# Editing a nanobody against a DUF2750 domain

The target is a DUF2750 domain-containing protein from Bacteroidota.

Target sequence: MLTSKQIDEILAKTPLKRYKYFMRTAVKEEQIWSLSNDEGWLLLDLASNQDKSAFAVFPHEEFAEIFHRQVGYEGFSAVPLDLYEFIEWLDGLEAEHIEVAVFPTPDLQSVVVRAAHLKDDFQAEFDKDKDENED

Starting nanobody, numbered sequentially: QVQLVESGGGLVQAGGSLRLSCAASGFTGGIIDYAWYRQAPGKEREWVAAILRSNGRTKYADSVKGRFTISRDNAKNTVYLQMNSLKPEDTAVYYCYVLSPGEYWGQGTQVTVSA

Here is the predicted structure of the unmutated complex.
């Protein structure tokens, strides 16, 4: 469980630093968080002028809860997803042309990537983690 | 248990119209989008159209833009494909697809467009 100080420090990171934080945390916890309601999963239109939508993901429950409450997405709740199931699911997101908004903050700032790119980045993070642990 | 039930396929003359339906049931998690794919004999399955469940945003393959319209009824968990100005090249098995944690496919419905 994160303290208020930890939450504030993490939220103050730049989008790129939050991306890296999300990647490390997801691999460490083997879990990610997103938001759903009775209508389905939250999709964001970030910095796009047309048909781009992004699936929002967060490293911890607290950040998903903060996001939907402060932006005003009524009826949503944080839902955990197993990391390895999520990674397999990225193929479907890519096929459906749905991008991923990684660790957005309430001011709607986020790194947004193609699902296939995120899958590659997870592979790189696994390789880095493996190298550090094999010695 | 997840079920996708397609209907509305058939034989139609070129220039005609058909409306496909797919009723989705048994999903315990939220749905991200509905889509239609099609596969002509001897060809790879191709993406045709999609609609996001939450906001209703639609996307279409270039080959069907302006002729096909995807829509959904969230209360019924049902997606539709209105196909107008049909061409012989549209002949295929059409598959309903649901993206929800996981990928789910219908059995397919045959659409045949005669010259």

All structures and binding outcomes here are computed predictions, not measurements.

## The CDR loops and the target's Trp41

Step 1 tests p.Asp33Val with p.Arg57Leu; predicted classification: strongly affinity-reducing. In CDR1, the binder's Asp33 lies against the target's Glu96 despite their like charges. In CDR2, Arg57 forms a salt bridge with the target's Asp45 and a hydrogen bond to its Gln50 backbone. Leucine can make neither bond, a plausible cost, but the variant has no reliable pose to check.

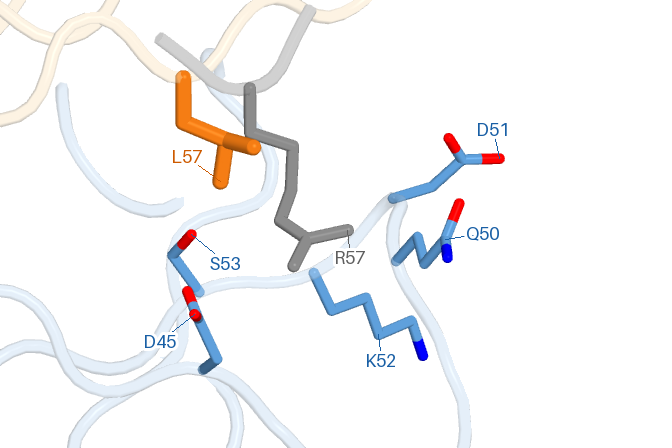
p.Arg57Leu near the target's Asp45, Gln50 and Asp51, with the old side chain gray, the new one orange and target residues blue. Throughout, dashed lines are the polar contacts of just the one model drawn; the description keeps to bonds found in a majority of the models.

Provided step 2's p.Leu52Phe and p.Ser100Pro are present, the binder's hold is predicted to loosen. CDR2's Leu52 packs against the target's Leu43 and Ile98, and CDR3's Ser100 hydrogen-bonds through its backbone to the target's Trp89. The new pose is uncertain. Phenylalanine may crowd the site, while proline restricts the backbone and removes its NH.

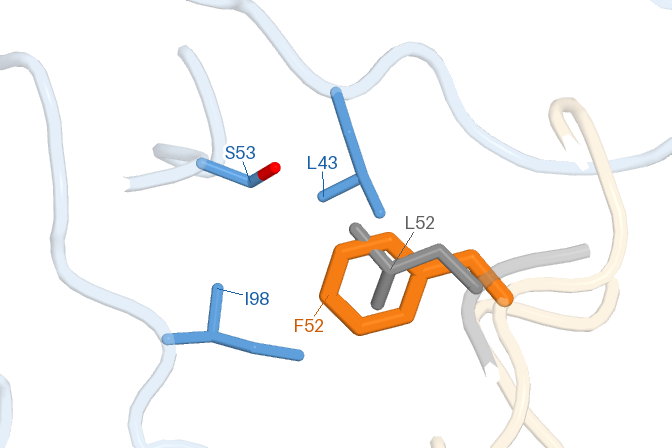
p.Leu52Phe beside the target's Leu43 and Ile98.

In step 3, p.Pro101Ile and p.Glu103Tyr may render the binder less potent than the running best, by prediction. In CDR3, Pro101 rests on the target's Trp41 and Trp89, and Glu103 on its Gly92. Losing proline's rigidity could matter, but with no dependable pose the contacts offer no explanation.

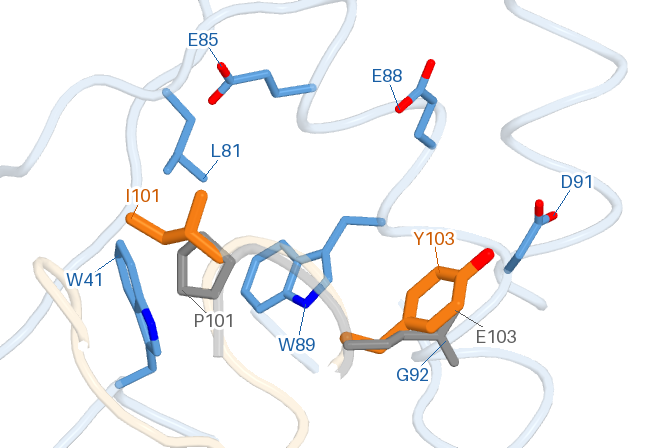
p.Pro101Ile and p.Glu103Tyr near the target's Trp41, Trp89 and Gly92.

Step 4 computes p.Ile31Val and p.Ile32Gly against the running best; the outcome is strongly negative for binding. CDR1's Ile31 only grazes the target, whereas Ile32 nestles among the target's Trp41, Leu43, Phe55 and Trp89. Glycine would leave that hydrophobic patch unfilled, which may be why no convincing pose emerges.

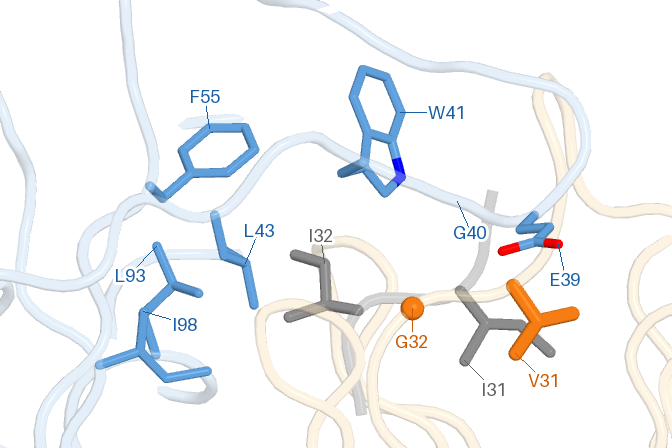
p.Ile32Gly and p.Ile31Val near the target's Trp41, Leu43 and Phe55.

Step 5 tests p.Ile31Tyr with p.Ala50Leu; predicted classification: strongly affinity-reducing. The binder's Ile31 skims the target's Glu39 to Trp41, and CDR2's Ala50 skims its Glu96. Light contact need not mean spare room, though crowding remains a guess because the variant's placement is unresolved.

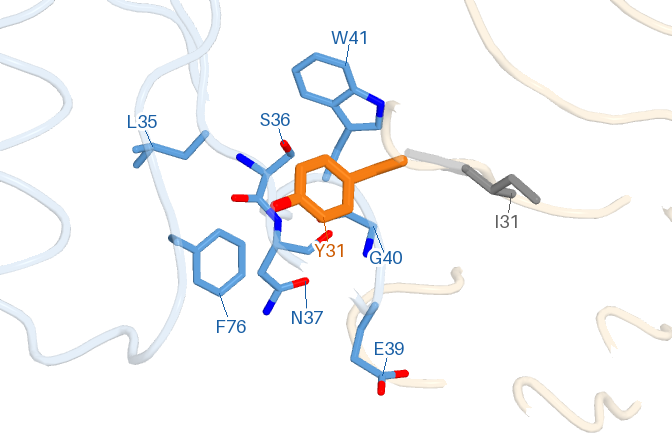
p.Ile31Tyr, laid onto the earlier design's pose, near the target's Glu39, Gly40 and Trp41.

With step 6's p.Arg57Lys and p.Pro101Arg present, the modelled hold tightens. Lys57 keeps the salt bridge to the target's Asp45 and the bond to its Gln50 backbone, and packs on Asp45 instead of Asp51. Arg101 trades proline's packing for light contacts that include the target's Glu85, and the binder's Ile32 also reaches the target's Leu93. Extra positive charge may suit this acidic surface, though neither edit is isolated. Both enter the running best.

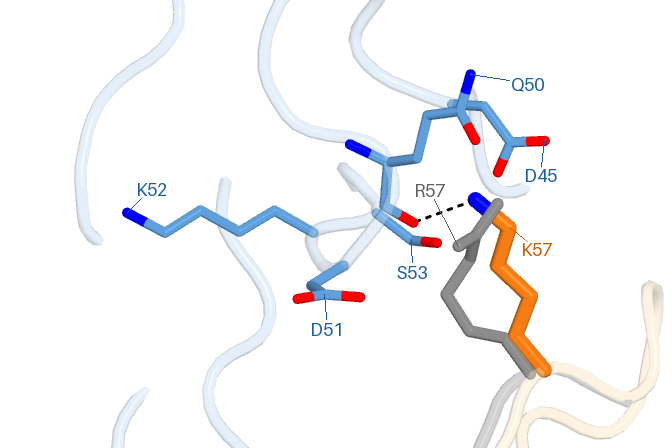
p.Arg57Lys near the target's Asp45, Gln50 and Asp51.

In step 7, p.Ile32Arg and p.Arg101Tyr are expected to render the binder far less potent than the running best. No trustworthy pose results. Arginine at 32 would bring a charge into the hydrophobic patch that isoleucine fills, and tyrosine at 101 removes the positive charge near the target's Glu85.

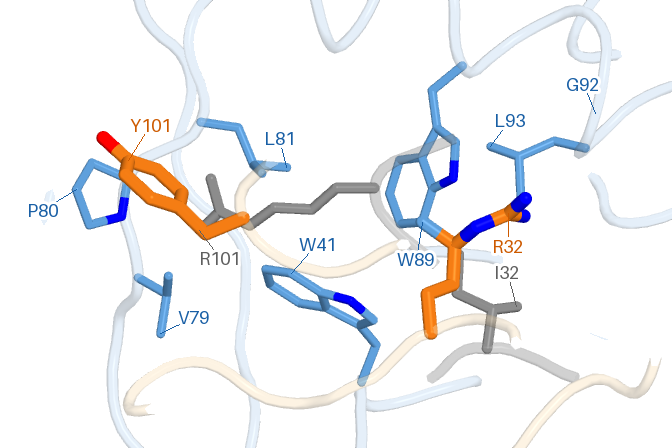
p.Ile32Arg and p.Arg101Tyr near the target's Trp41, Trp89 and Leu93.

Step 8 computes p.Ile31Trp and p.Ile32Trp against the running best; the outcome is strongly negative for binding. Bulky rings replace both the lightly touching Ile31 and the well-packed Ile32, and the model cannot place the binder reliably. Together with the glycine and arginine variants, this suggests that position 32 needs a hydrophobic side chain of moderate size.

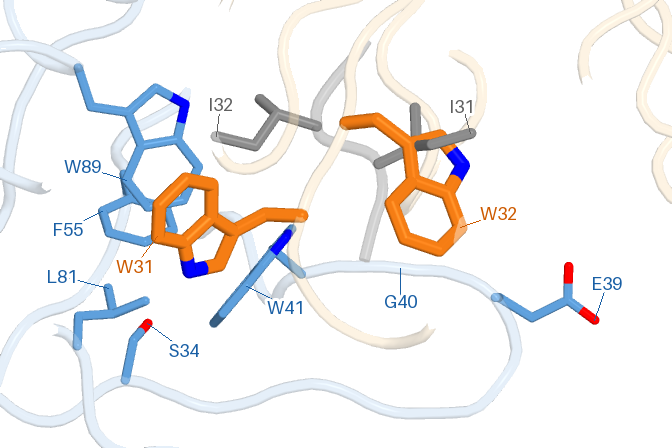
p.Ile32Trp and p.Ile31Trp, laid onto the earlier design's pose, near the target's Trp41, Phe55 and Trp89.

## CDR2 and the target's Glu96 region

Step 9 tests p.Asp33Ala with p.Ser54Gly; predicted classification: strongly affinity-reducing. Ala33 leaves the target's Glu96 and only brushes its Ile98. CDR2's position 54, previously grazing the target's Trp41 and Leu43, has no steady contact. The binder's Trp47 gains a hydrogen bond to Glu96, but its Ile32, Lys59 and Leu99 lose contacts with the target's Leu43, His97 and Glu96, respectively. Any relief of charge repulsion seems outweighed by the looser fit.

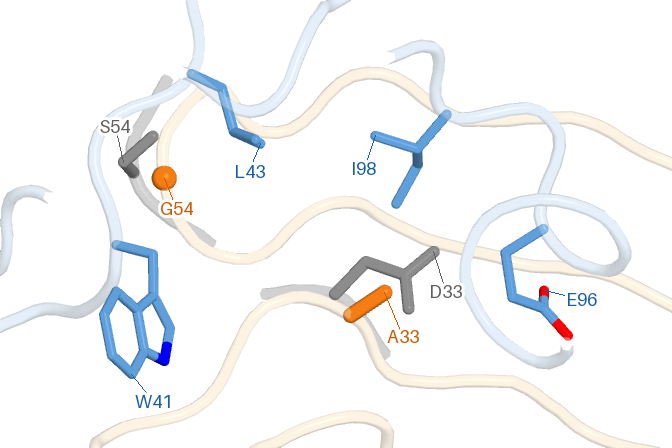
p.Asp33Ala and p.Ser54Gly near the target's Trp41, Leu43, Glu96 and Ile98.

Provided step 10's p.Arg53Ala and p.Ser54Thr are present, the hold is predicted to tighten. Ala53 gives up arginine's packing and hydrogen bond at the target's Glu39. Thr54, however, packs against the target's Glu39, Gly40, Trp41 and Phe76 and hydrogen-bonds to the Trp41 backbone. The binder's Trp47 also bonds to the target's Glu96. Threonine's methyl and hydroxyl plausibly suit a site offering both rings and exposed backbone, although Ala53 may contribute. Both edits carry forward.

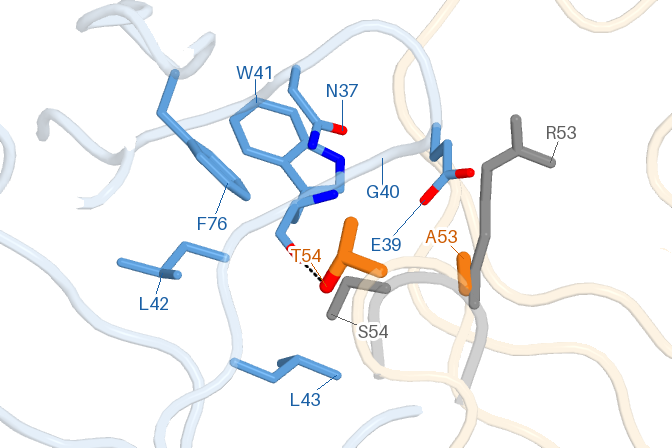
p.Ser54Thr and p.Arg53Ala near the target's Glu39, Gly40, Trp41 and Phe76.

In step 11, p.Asp33Arg and p.Arg101Leu may render the binder much less potent than the running best, according to the model. Arginine at 33 looks like a natural partner for the target's Glu96, yet no credible pose forms. It may be too long, or the cost may lie at 101, where the replaced arginine packs on the target's Trp89.

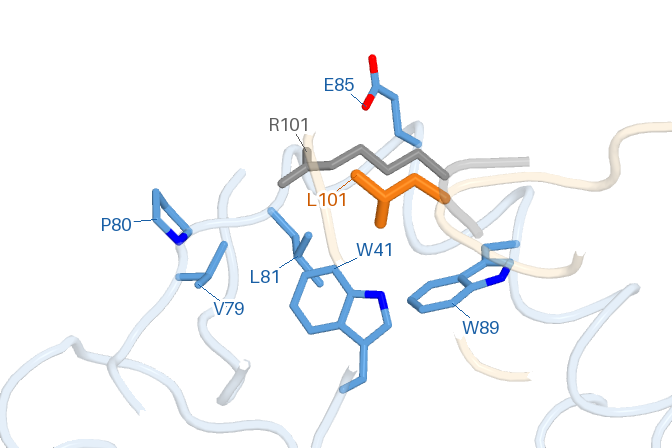
p.Arg101Leu near the target's Glu85 and Trp89.

Step 12 computes p.Leu52Gly and p.Glu103Gln against the running best; the outcome is positive for binding. Gly52 only grazes the target's Leu43, where leucine packed, but its neighbours engage: the binder's Thr54 bonds to the Leu43 backbone and Asn55 packs against that residue. The binder's Asp33 reaches the target's Ile98, while Trp47 loses its bond to the target's Glu96. Glycine may let CDR2 settle closer. Gln103 stays on the target's Gly92 and sheds a negative charge, which could also help. Both join the running best.

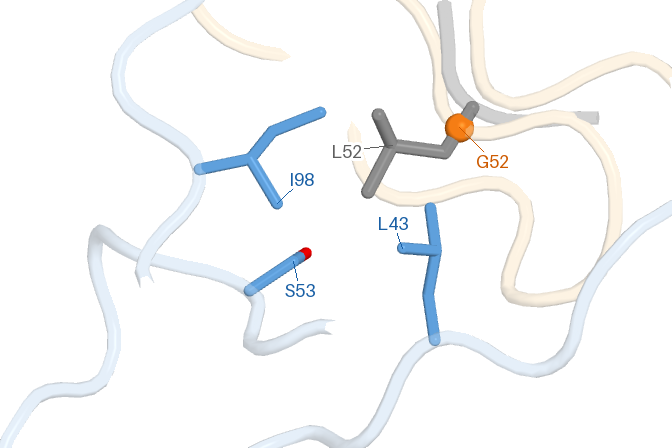
p.Leu52Gly beside the target's Leu43 and Ile98.

## The target's Leu43 and Glu85

Step 13 tests p.Gly52Ser with p.Arg101Phe; predicted classification: strongly affinity-reducing. In the running best, Arg101 now forms a salt bridge with the target's Glu85 while packing on its Trp89. Phenylalanine cannot supply that charge, and even serine may disturb CDR2 beside the target's Leu43. Without a reliable pose, both ideas remain tentative.

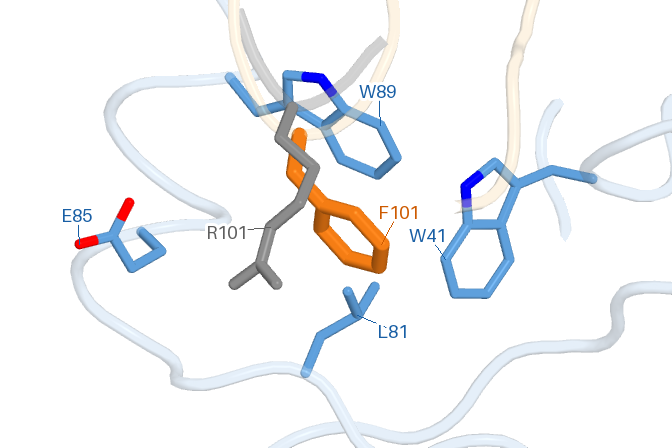
p.Arg101Phe near the target's Glu85 and Trp89.

With step 14's p.Asp33Pro and p.Gly52Leu present, the predicted hold loosens sharply. Pro33 keeps the packing on the target's Glu96 and Ile98. The binder's Leu52 and Ile32 pack on the target's Leu43, and its Trp47 bonds to Glu96 again. However, Thr54 and Asn55 lose their contacts with Leu43, and Lys57 leaves the target's Asp51. Leucine seems to hold its CDR2 neighbours away, but earlier running bests tolerate it, so proline may share the cost.

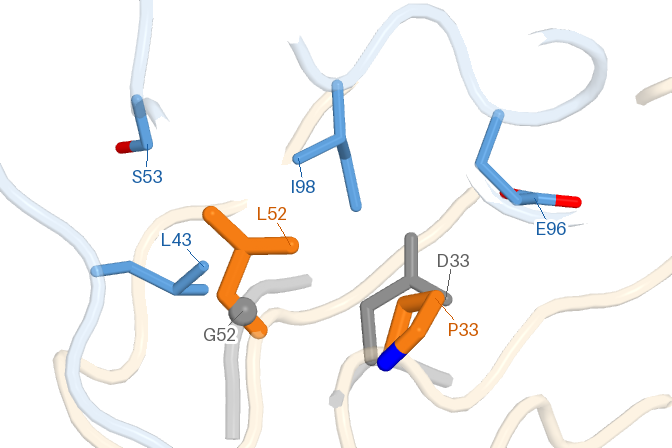
p.Asp33Pro and p.Gly52Leu near the target's Leu43, Glu96 and Ile98.

In step 15, p.Gly52Asn and p.Thr54Trp are predicted to render the binder far less potent than the running best. The pose becomes unreliable. Both edits add bulk to a closely fitted loop, and tryptophan is unlikely to reproduce threonine's bonds to the backbone of the target's Trp41 and Leu43.

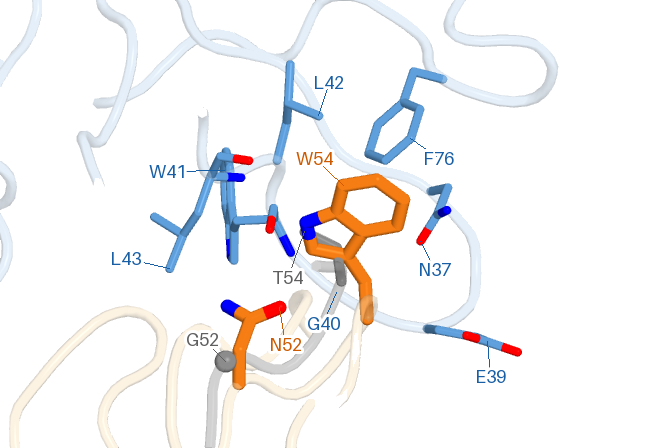
p.Thr54Trp and p.Gly52Asn near the target's Trp41, Leu43 and Phe76.

Step 16 computes p.Ile31Ser and p.Thr54Leu against the running best; the outcome is strongly negative for binding. Ser31 preserves the backbone-to-backbone bond that Ile31 now makes with the target's Trp41. Leu54 still packs on the target's Glu39, Gly40 and Phe76, but loses Trp41 and both backbone bonds. Other contacts shift both ways: for example, the binder's Ser100 gains a bond to the target's Trp89, while its Asn74 loses one to the target's Glu39. The missing hydroxyl is a likely cost, though it is not tested alone.

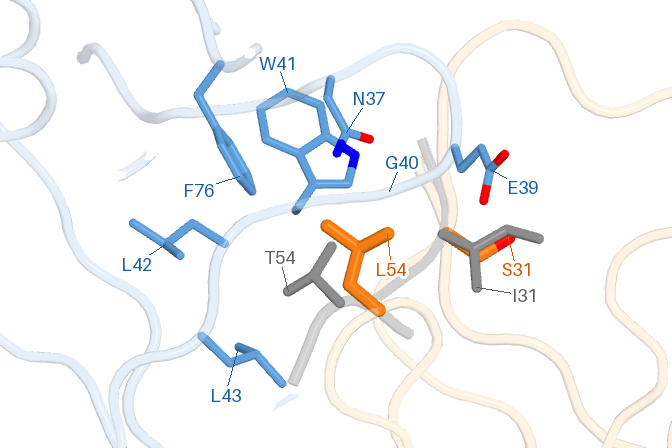
p.Thr54Leu and p.Ile31Ser near the target's Glu39, Trp41, Leu43 and Phe76.

## The whole interface

The overall best is the step 12 design, carrying p.Leu52Gly, p.Arg53Ala, p.Ser54Thr, p.Arg57Lys, p.Pro101Arg and p.Glu103Gln. Its predicted binding is far better than that of the starting nanobody, and its interface is modelled with confidence.

Final sequence: QVQLVESGGGLVQAGGSLRLSCAASGFTGGIIDYAWYRQAPGKEREWVAAIGATNGKTKYADSVKGRFTISRDNAKNTVYLQMNSLKPEDTAVYYCYVLSRGQYWGQGTQVTVSA

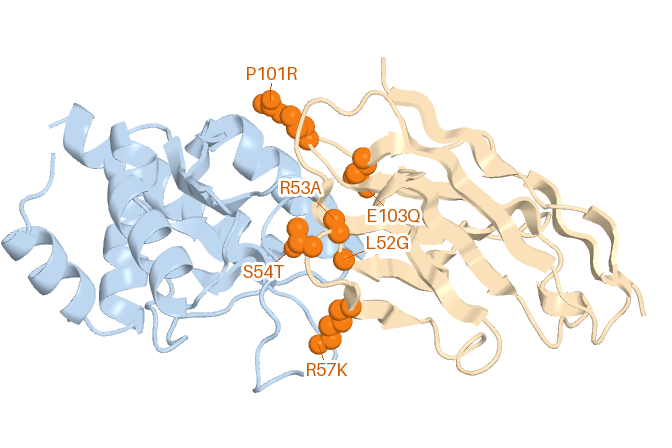
The final complex, with the target pale blue, the binder pale orange and side chains that differ from the start as orange spheres.

The predictions favor a binder that fills the target's hydrophobic patch of Trp41, Phe55, Trp89 and Leu93 with a mid-sized side chain, Ile32, while CDR1's backbone bonds to Trp41. In CDR2 they favor glycine at 52 and alanine at 53, with threonine at 54 to pack on the target's Phe76 and bond to its Trp41 and Leu43 backbone. Positive side chains suit 57, near the target's Asp45 and Asp51, and 101, facing its Glu85. Neutral glutamine fits at 103. The binder's unedited Tyr37, Trp47, Lys59, Tyr97 and Leu99 cover the target's Glu96 and His97.

Because all edits come in pairs, these preferences are inferences. The predictions argue against glycine, charge or large rings at 32, hydrophobic replacements at 54, 57 or 101, and restoring a side chain at 52. They also favor keeping Ile31 and Asp33: despite the like charges of the binder's Asp33 and the target's Glu96, every variant that replaces that aspartate is predicted to bind far worse.